The target was the THO complex subunit 6 homolog from an arachnid, possibly just one domain of the protein. The binder was a 120-residue nanobody, numbered here sequentially along its chain, as is the target.

Target sequence: MDILKQYYTTVFAQEFSPCGKYLAAGNNYGKIAVFNISSFFIGDDTIQLEESRHPMYKFTAHNSSIYALASTDKFLISGGIGNICGWSWNDIKKKEAKVLWKFTITQGESLTKPEVNSMIINPKNGQMLLYAGCGDNKIYVWDLEHGSLLLVKI

Starting nanobody: QVQLQESGGGLVQAGGSLRLSCAASGSVRSIWSAGWYRQAPGKQRELVAHSSFSGSTSYADSVKGRFTISRDNAKNTVYLQMNSLKPEDTAVYYCNARVLNDNGDLKNYWGQGTQVTVSS

Modelled complex:
Amino acid sequence: MDILKQYYTTVFAQEFSPCGKYLAAGNNYGKIAVFNISSFFIGDDTIQLEESRHPMYKFTAHNSSIYALASTDKFLISGGIGNICGWSWNDIKKKEAKVLWKFTITQGESLTKPEVNSMIINPKNGQMLLYAGCGDNKIYVWDLEHGSLLLVKI
Amino acid sequence: QVQLQESGGGLVQAGGSLRLSCAASGSVRSIWSAGWYRQAPGKQRELVAHSSFSGSTSYADSVKGRFTISRDNAKNTVYLQMNSLKPEDTAVYYCNARVLNDNGDLKNYWGQGTQVTVSS
């Protein structure tokens, strides 16, 4: 089983930290690997090759594939089946990631919870709006400042 | 379980002041955002004041300069300081909060309401 996971692991989503020093990558098993890439910007390639080739930290974010990641100054945001999880960049840097918050996609019309297939952050008038495109052909818009779902579009 | 409990309502003369409190208890990691709403007889419930995750505040035009929302994150409590009260401020005031529980879920809760009556 572990050997098969090695051959079938696929990275579906990537997201930079706001400072640009870290890259998060989500795979088909719900794991997030975080790489320290600051060496790409400091100029001595030979010193930094070992650090850039291996993740500094890995953690399980979902029990499902991660097709989408997004980032704010404070959060790495990951999408799974039926939920969106927020993780502290500060906790990630300390290798102590723990789900900080989650939004649950509640469906009254469907027997199954939709996959989060894409996410983007759109700042508007000092608000941080999270747009999530899901497998039910809907777009969910979350207001991160209020912590609430604003609207659902078809 | 999370519960919101309002206090501080009552009868006050026009020009007076009241301070409403809304305490969140139970499975509370933090208050993410919170607001005060009011409903006068025969009218729809309206937003009075809101405090966002970042601490930004917003107010209904009818209360700007008179009301101040604030919160004490250590006590999981939200306040509404109401100054220069007018008879038209008479309403039931409701606390609404988005609460992050111990499991990391963000859920919306309402208080039961507290009556504010401003006599002329």
């Amino acid at each position: 089983m572990d050997i098969l996971k090695q051959y079938y692991t696929t990275v579906f989503a990537q997201e930079f930290s706001p400072c640009g020093k870290y890259l998060a990558a989500g795979n088909n098993y719900g794991k997030i690997a975080v790489f320290n890439i600051s060496s790409f910007f400091i100029g001595d390639d030979t010193i930094q090759l070992e650090e850039s080739r291996h993740p500094m930290y890995k953690f399980t974010a979902h029990n499902s594939s991660i097709y989408a990641l997004a980032s704010t100054d404070k959060f790495l945001i990951s999408g799974g089946i039926g939920n969106i999880c927020g993780w502290s960049w500060n906790d990630i840097k300390k290798k102590e990631a723990k789900v900080l918050w989650k939004f649950t996609i509640t469906q009254g019309e469907s027997l199954t919870k939709p996959e989060v297939n894409s996410m983007i952050i759109n700042p508007k008038n000092g608000q941080m709006l999270l747009y999530a495109g899901c497998g039910d052909n809907k777009i969910y818009v979350w207001d991160l400042e209020h912590g609430s779902l604003l609207l659902v579009k078809i | 379980q999370v519960q919101l409990q309002e206090s501080g309502g009552g009868l006050v003369q026009a020009g007076g002041s009241l301070r409403l409190s809304c305490a969140a208890s139970g499975s509370v990691r933090s208050i993410w955002s919170a607001g005060w709403y009011r409903q006068a007889p025969g009218k729809q419930r309206e937003l009075v004041a809101h405090s966002s995750f970042s601490g930004s505040t917003s107010y209904a035009d009818s209360v700007k300069g008179r009301f101040t929302i604030s919160r004490d994150n250590a006590k999981n409590t939200v306040y509404l300081q109401m100054n220069s009260l007018k008879p038209e401020d008479t309403a039931v005031y409701y606390c609404n909060a988005r609460v992050l529980n111990d499991n990391g879920d963000l859920k919306n809760y309402w208080g039961q309401g507290t009556q504010v009556t401003v006599s002329s």

The site comprised the target's strand from L100 to T104, its neighbouring L144 to S148 segment, and the area around K74 and F75. At the start, the nanobody's CDR1 touched target F75, W101 and H146, CDR2 gathered around target E145, and CDR3 lay along target W101 to F103.

All structures and outcomes here were computed, so "better" and "poorer" reflect predictions about the interface and not measured affinities. Each mutant was built on, and compared with, the best design so far, called the reference.

## Mutant 1: G104P

G104P, in CDR3, was predicted to bind more tightly and became the reference. Glycine had offered only a backbone hydrogen bond to target K102. Proline kept that bond and packed against target V99, L100, W101 and K102. Binder N103 and L106 gained backbone hydrogen bonds to K102, while binder R29 lost its bond to target L100. The ring probably both added contact surface and steadied the loop against the strand.

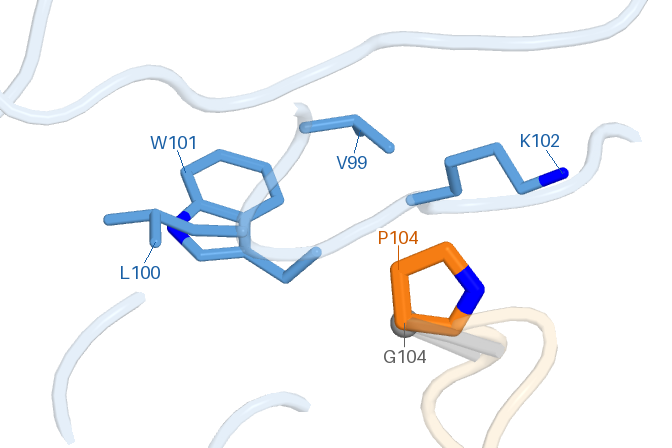
G104P is shown beside target V99, L100, W101 and K102, with the old side chain gray, the new one orange and the target's residues blue. These views use one predicted model apiece and draw its polar contacts as dashes; the discussion ignores those that don't recur across predictions.

## Mutant 2: N103P/L106Y

The CDR3 pair N103P/L106Y was a far poorer predicted binder and was dropped. Both original residues had hydrogen-bonded through their backbones to target K102, and L106 had also packed on target F103. The mutant could not be placed reliably on the target. A second consecutive proline may have distorted the loop, or tyrosine may have been too large.

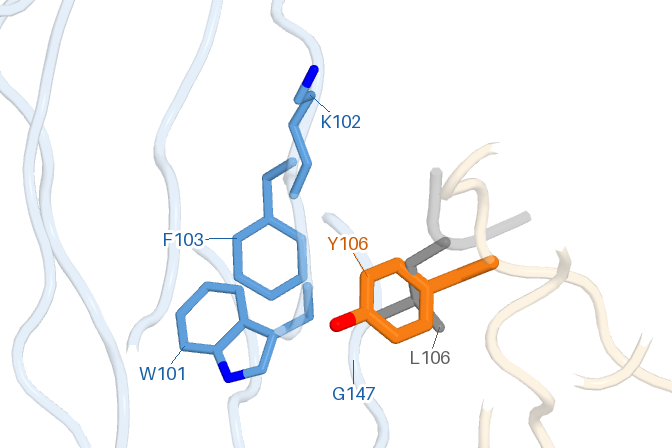
L106Y is shown with target W101, K102, F103 and G147.

## Mutant 3: R98L

With R98L in CDR3, the nanobody was predicted to bind much more weakly, so the reference stood. Arginine had lain across target G147 and S148 and hydrogen-bonded to the G147 backbone. A shorter, nonpolar side chain may suit that surface less well, but there was no dependable model of the complex to show why.

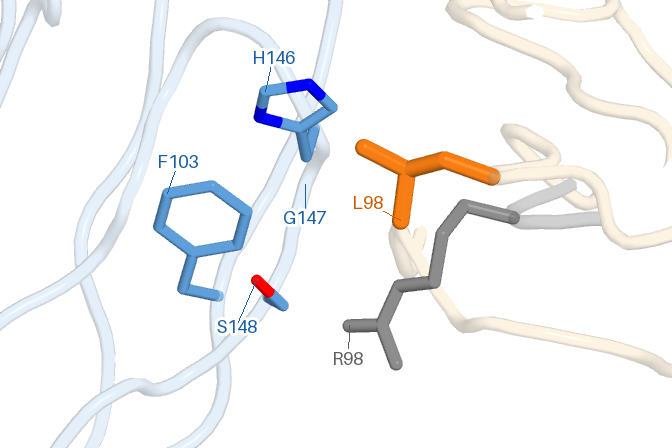
R98L is shown near target F103, H146, G147 and S148.

## Mutant 4: W32Y/L100I

W32Y/L100I, in CDR1 and CDR3, made a better predicted binder and was carried forward. Tyrosine preserved tryptophan's packing on target F75, W101 and G147 and its hydrogen bond to the L144 backbone, and added packing on L144 and H146. Binder residue 100 shifted from target W101 to target L100.

The gain came even though binder N103 and L106 lost their bonds to target K102 and binder R29 approached the like-charged target K98. The smaller aromatic ring may have seated better, but this pair alone could not assign the credit.

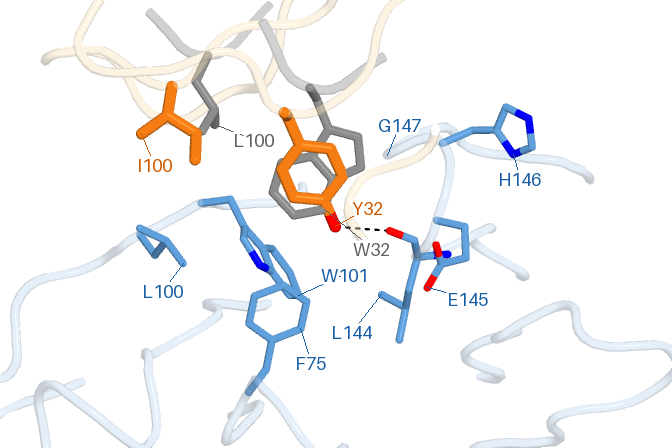
W32Y and L100I are shown among target F75, L100, W101 and L144 to G147.

## Mutant 5: S33T/P104E

Predicted binding was far weaker for S33T/P104E, which was discarded. In CDR1, S33 had packed on target H146 and hydrogen-bonded to its backbone, while P104 had rested on target V99, W101 and K102. No convincing binding mode emerged. Threonine's extra methyl group might have crowded H146, and glutamate gave up the proline ring, so either could have contributed.

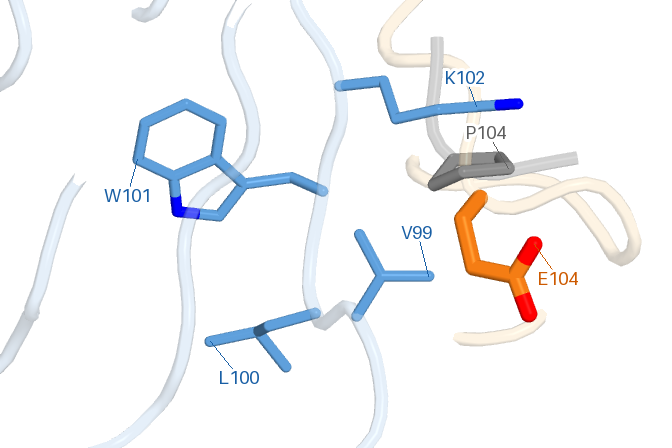
P104E is shown beside target V99, L100, W101 and K102.

## Mutant 6: L106Y

On its own, L106Y was a much poorer predicted binder and was not kept. Leucine had packed against target W101 and F103, whereas the tyrosine mutant had no reliable placement. This hydrophobic patch seemed to prefer a smaller aliphatic side chain. The same mutation may therefore have been enough to explain mutant 2.

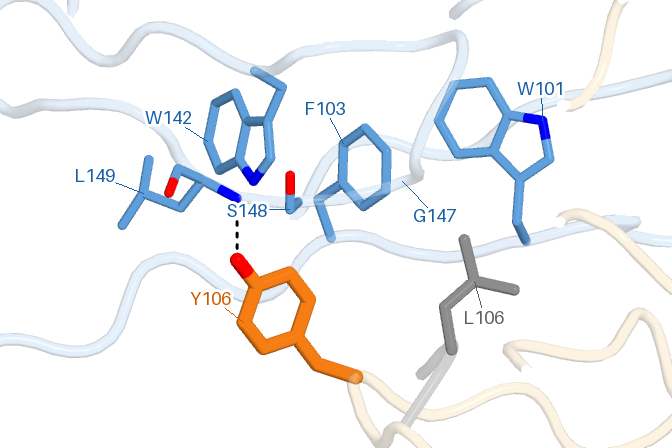
L106Y is shown with target W101, F103, W142 and G147 to L149.

## Mutant 7: I100F

I100F, in CDR3, was predicted to bind far more weakly, and isoleucine stayed. Phenylalanine extended this position's contact from target L100 alone to the stretch from V99 to K102. However, binder Y32 lost its packing on target F75, F53 on target K74, and L106 on target W101. The larger ring apparently made its own contacts at the expense of the fit elsewhere.

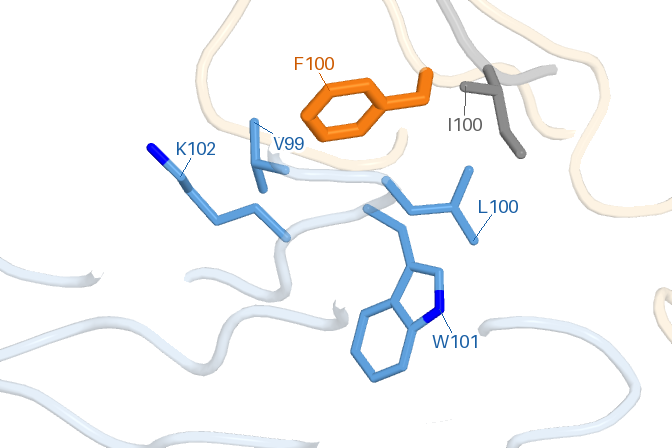
I100F is shown against target V99, L100, W101 and K102.

## Mutant 8: S54F

The CDR2 mutation S54F gave tighter predicted binding and set a new reference. Serine had hydrogen-bonded to target E145 through both side chain and backbone. Phenylalanine gave up those bonds and packed against target T72, K74, F75, M128, L144 and E145. Covering this partly hydrophobic patch was probably worth more than the polar contacts, for which water can compete.

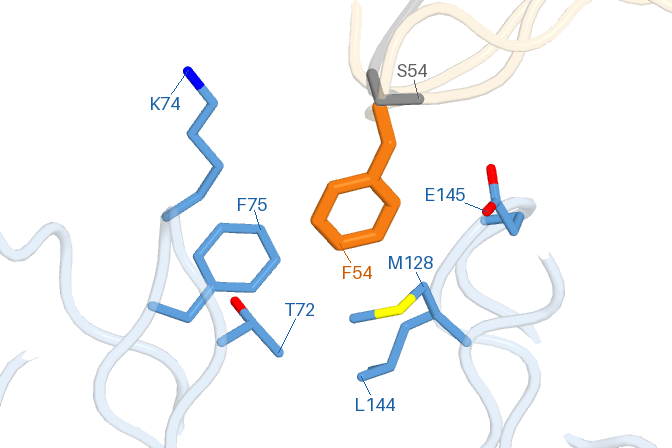
S54F is shown among target T72, K74, F75, M128, L144 and E145.

## Mutant 9: Y32W

Restoring tryptophan with Y32W produced a poorer predicted binder, so tyrosine remained. Tryptophan kept the hydrogen bond to target L144 and reached F75, but no longer packed on H146. Binder F54 also lost contact with target K74 and F75, and new contacts from binder S56, I100 and N103 did not compensate. In this background tyrosine was the better choice, perhaps because it left room for F54.

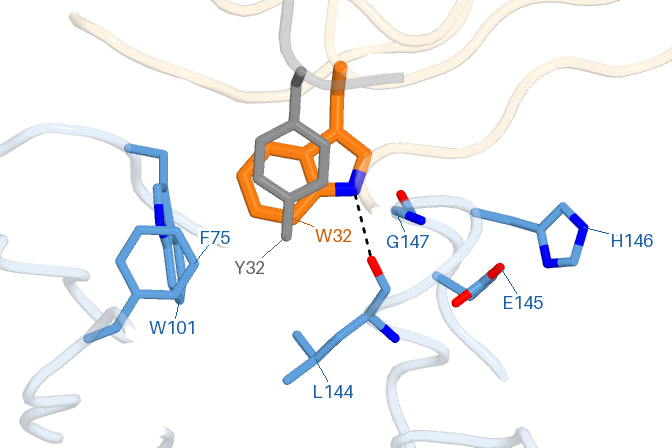
Y32W is shown with target F75, W101 and L144 to G147.

## Mutant 10: R29K/P104E

R29K/P104E, in CDR1 and CDR3, was predicted to bind more weakly and was set aside. Lysine exchanged arginine's like-charge contact with target K98 for a hydrogen bond to the target V99 backbone, seemingly a good trade. Glutamate kept the backbone bond to target K102 but lost proline's packing on W101. Binder L106 also left W101, and binder F53 and F54 left target K74.

The lost packing may have decided the result. This mutant still docked with E104, which cast some suspicion on S33T in mutant 5, although the backgrounds differed.

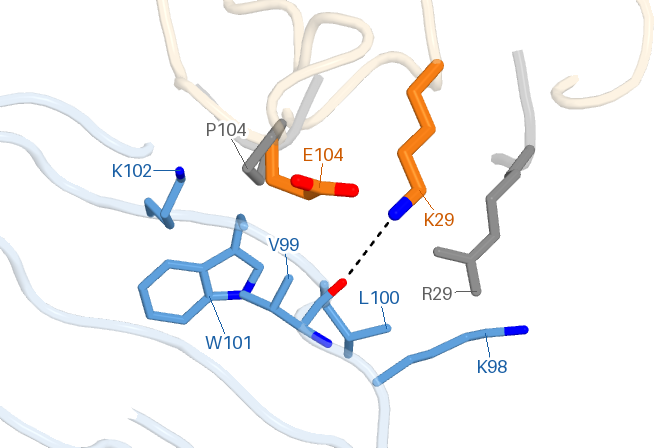
P104E and R29K are shown along target K98 to K102.

## Mutant 11: F53V/L106I

F53V/L106I, in CDR2 and CDR3, was a better predicted binder and took over as the reference. Valine retained the packing on target F75 and the backbone bond to E145. It added packing on E145 and touched K74 through a backbone hydrogen bond in place of packing. Isoleucine contacted both target W101 and F103, where leucine had by then touched only W101.

Binder I100 moved onto target W101 and N103 regained its bond to K102, while S52 lost its bond to target E145. Compact branched side chains may have let both loops settle, though their separate contributions were unknown.

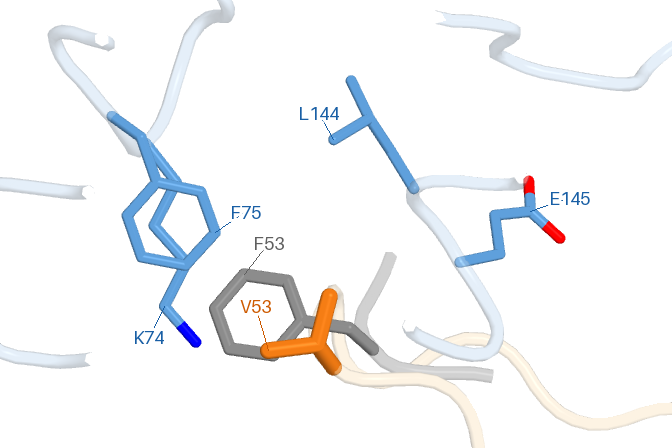
F53V is shown beside target K74, F75, L144 and E145.

## Mutant 12: S33N/P104G

S33N/P104G was predicted to bind much more weakly and went no further. Asparagine hydrogen-bonded to the target E145 backbone and gave up serine's contacts with H146. Glycine kept the backbone bond to target K102 but lost all of proline's packing. Binder V53 also lost its backbone bond to E145, and fresh hydrogen bonds elsewhere did not make up the deficit. Mutant 1 suggested that removing proline caused at least part of the loss.

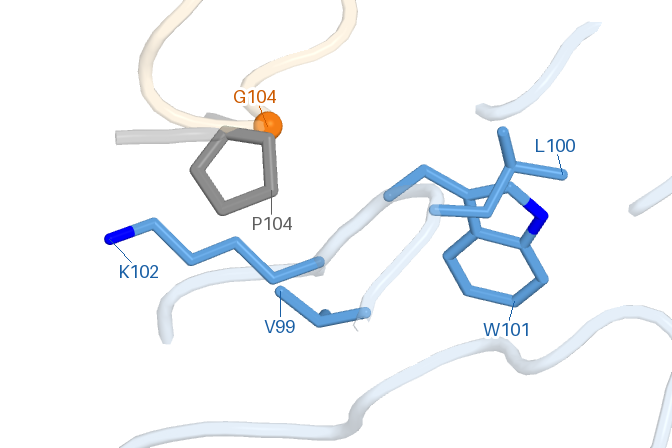
P104G is shown beside target V99, L100, W101 and K102.

## Mutant 13: H50Y/F54N

The CDR2 pair H50Y/F54N made a poorer predicted binder, leaving the reference in place. Tyrosine packed on target H146, as histidine had. Asparagine only grazed target K74 and vacated the rest of the patch that F54 had covered. That was the likelier cause, although H50Y was not tested alone.

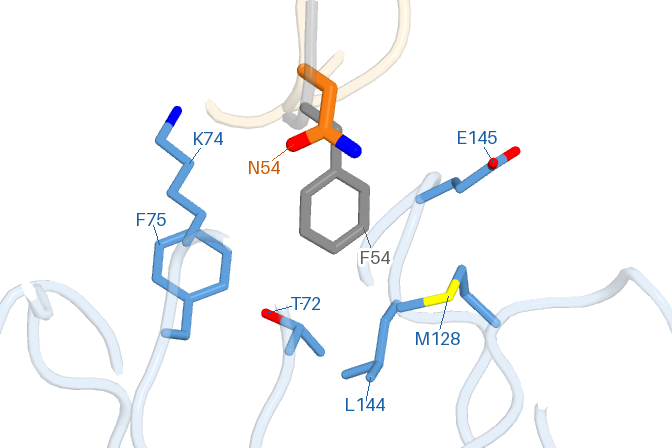
F54N is shown with target T72, K74, F75, M128, L144 and E145.

## Mutant 14: F54S/R98V

Predicted binding was weaker with F54S/R98V, and neither mutation was kept. Serine recovered a hydrogen bond to target E145 but surrendered the aromatic packing, reversing the gain of mutant 8. Valine touched target G147 without reaching S148, and binder D105 lost its bond to target T104. The complex still formed in the model, so a charge at position 98 was not essential for docking, and the severity of R98L remained unexplained.

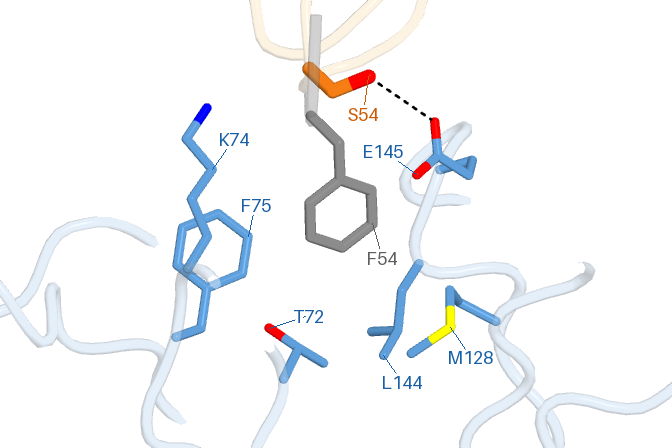
F54S is shown with target T72, K74, F75, M128, L144 and E145.

## Mutant 15: S56G

S56G, in CDR2, was predicted to bind about as tightly as the reference, which was retained. Serine had only brushed target E145, and glycine made no consistent contact. This peripheral side chain seemed to contribute little.

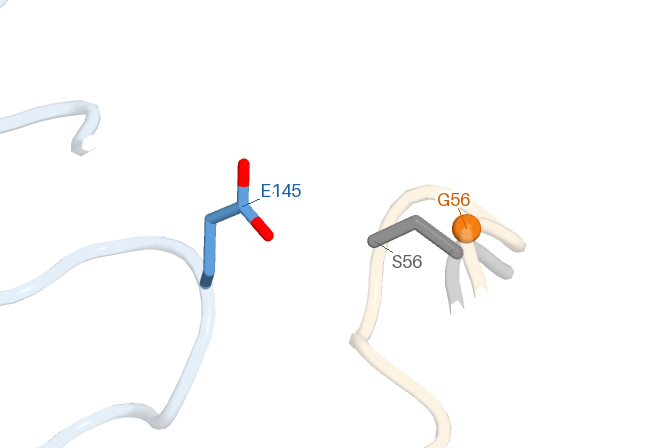
S56G is shown near target E145.

## Mutant 16: N103Q

N103Q, in CDR3, left predicted binding essentially unchanged and was not adopted. Both residues hydrogen-bonded to target K102 through their own backbone, which probably explains why a longer side chain made little difference.

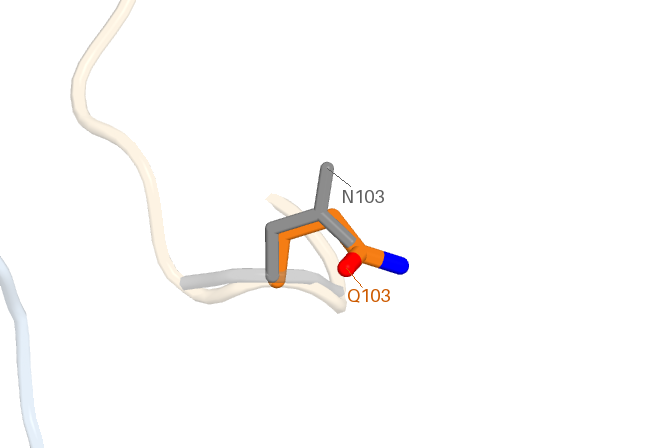
N103Q is shown with no target residue close enough to be drawn.

## Mutant 17: V53I/I106F

V53I/I106F was a far poorer predicted binder and was rejected. Isoleucine packed on target K74 and F75 but lost valine's backbone hydrogen bonds to K74 and E145. Phenylalanine kept contact with target W101 and F103 and extended to G147, while binder Y32 lost its packing on H146 and G147. The ring may have displaced Y32, in keeping with the poor result for tyrosine at 106, but V53I could also have contributed.

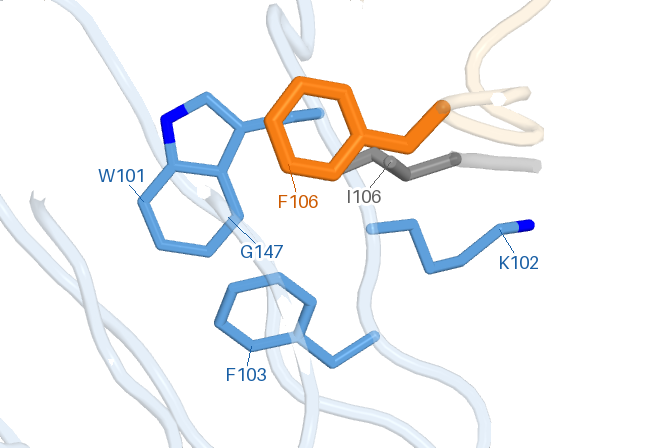
I106F is shown with target W101, K102, F103 and G147.

## Mutant 18: R98K

With R98K, predicted binding stayed about the same, and arginine was kept. Lysine still packed on target S148, though no longer on G147. A long, flexible, positively charged side chain seemed sufficient here, with no particular need for arginine's guanidinium group.

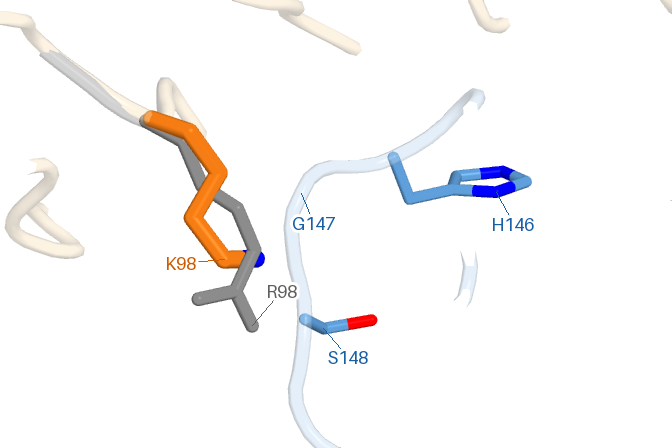
R98K is shown near target H146, G147 and S148.

## The final design

The best design overall was mutant 11, which carried W32Y/F53V/S54F/L100I/G104P/L106I relative to the start. It was predicted to bind far more tightly than the starting nanobody, and its interface was modelled with confidence.

Final nanobody: QVQLQESGGGLVQAGGSLRLSCAASGSVRSIYSAGWYRQAPGKQRELVAHSSVFGSTSYADSVKGRFTISRDNAKNTVYLQMNSLKPEDTAVYYCNARVINDNPDIKNYWGQGTQVTVSS

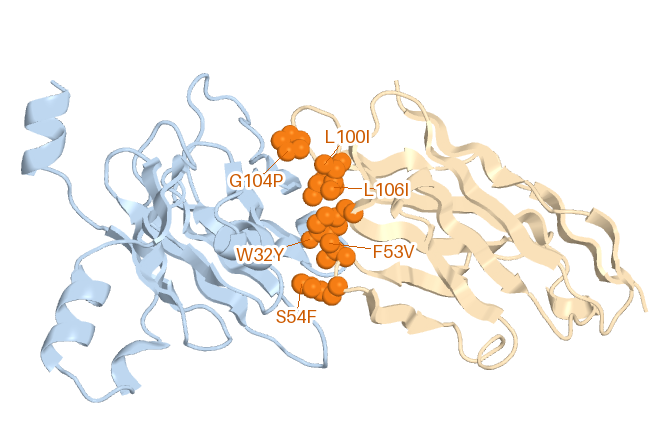
The whole final complex is shown with the target pale blue, the binder pale orange and the side chains that differ from the start as orange spheres.

## What this target wants

Along the target's V99 to F103 stretch, the predictions favored proline at binder position 104, backbone hydrogen bonds to target K102, and medium-sized aliphatic residues at binder 100 and 106. Around the target's L144 to S148 segment, they favored tyrosine over tryptophan at binder 32 and a long basic residue at 98. In CDR2, they favored phenylalanine at 54 to cover the patch formed by target F75, M128 and L144, next to a valine at 53 whose backbone bonded to target E145. Binder positions 56 and 103 tolerated the modest changes tried.

The predictions argued against aromatic rings at binder 100 or 106, leucine at 98, small polar residues at 54, and removing the proline at 104. Binder S33, against target H146, looked safest left alone, although it was only changed together with position 104. Extra contacts at one position were not favored when they came with a poorer fit for its neighbours.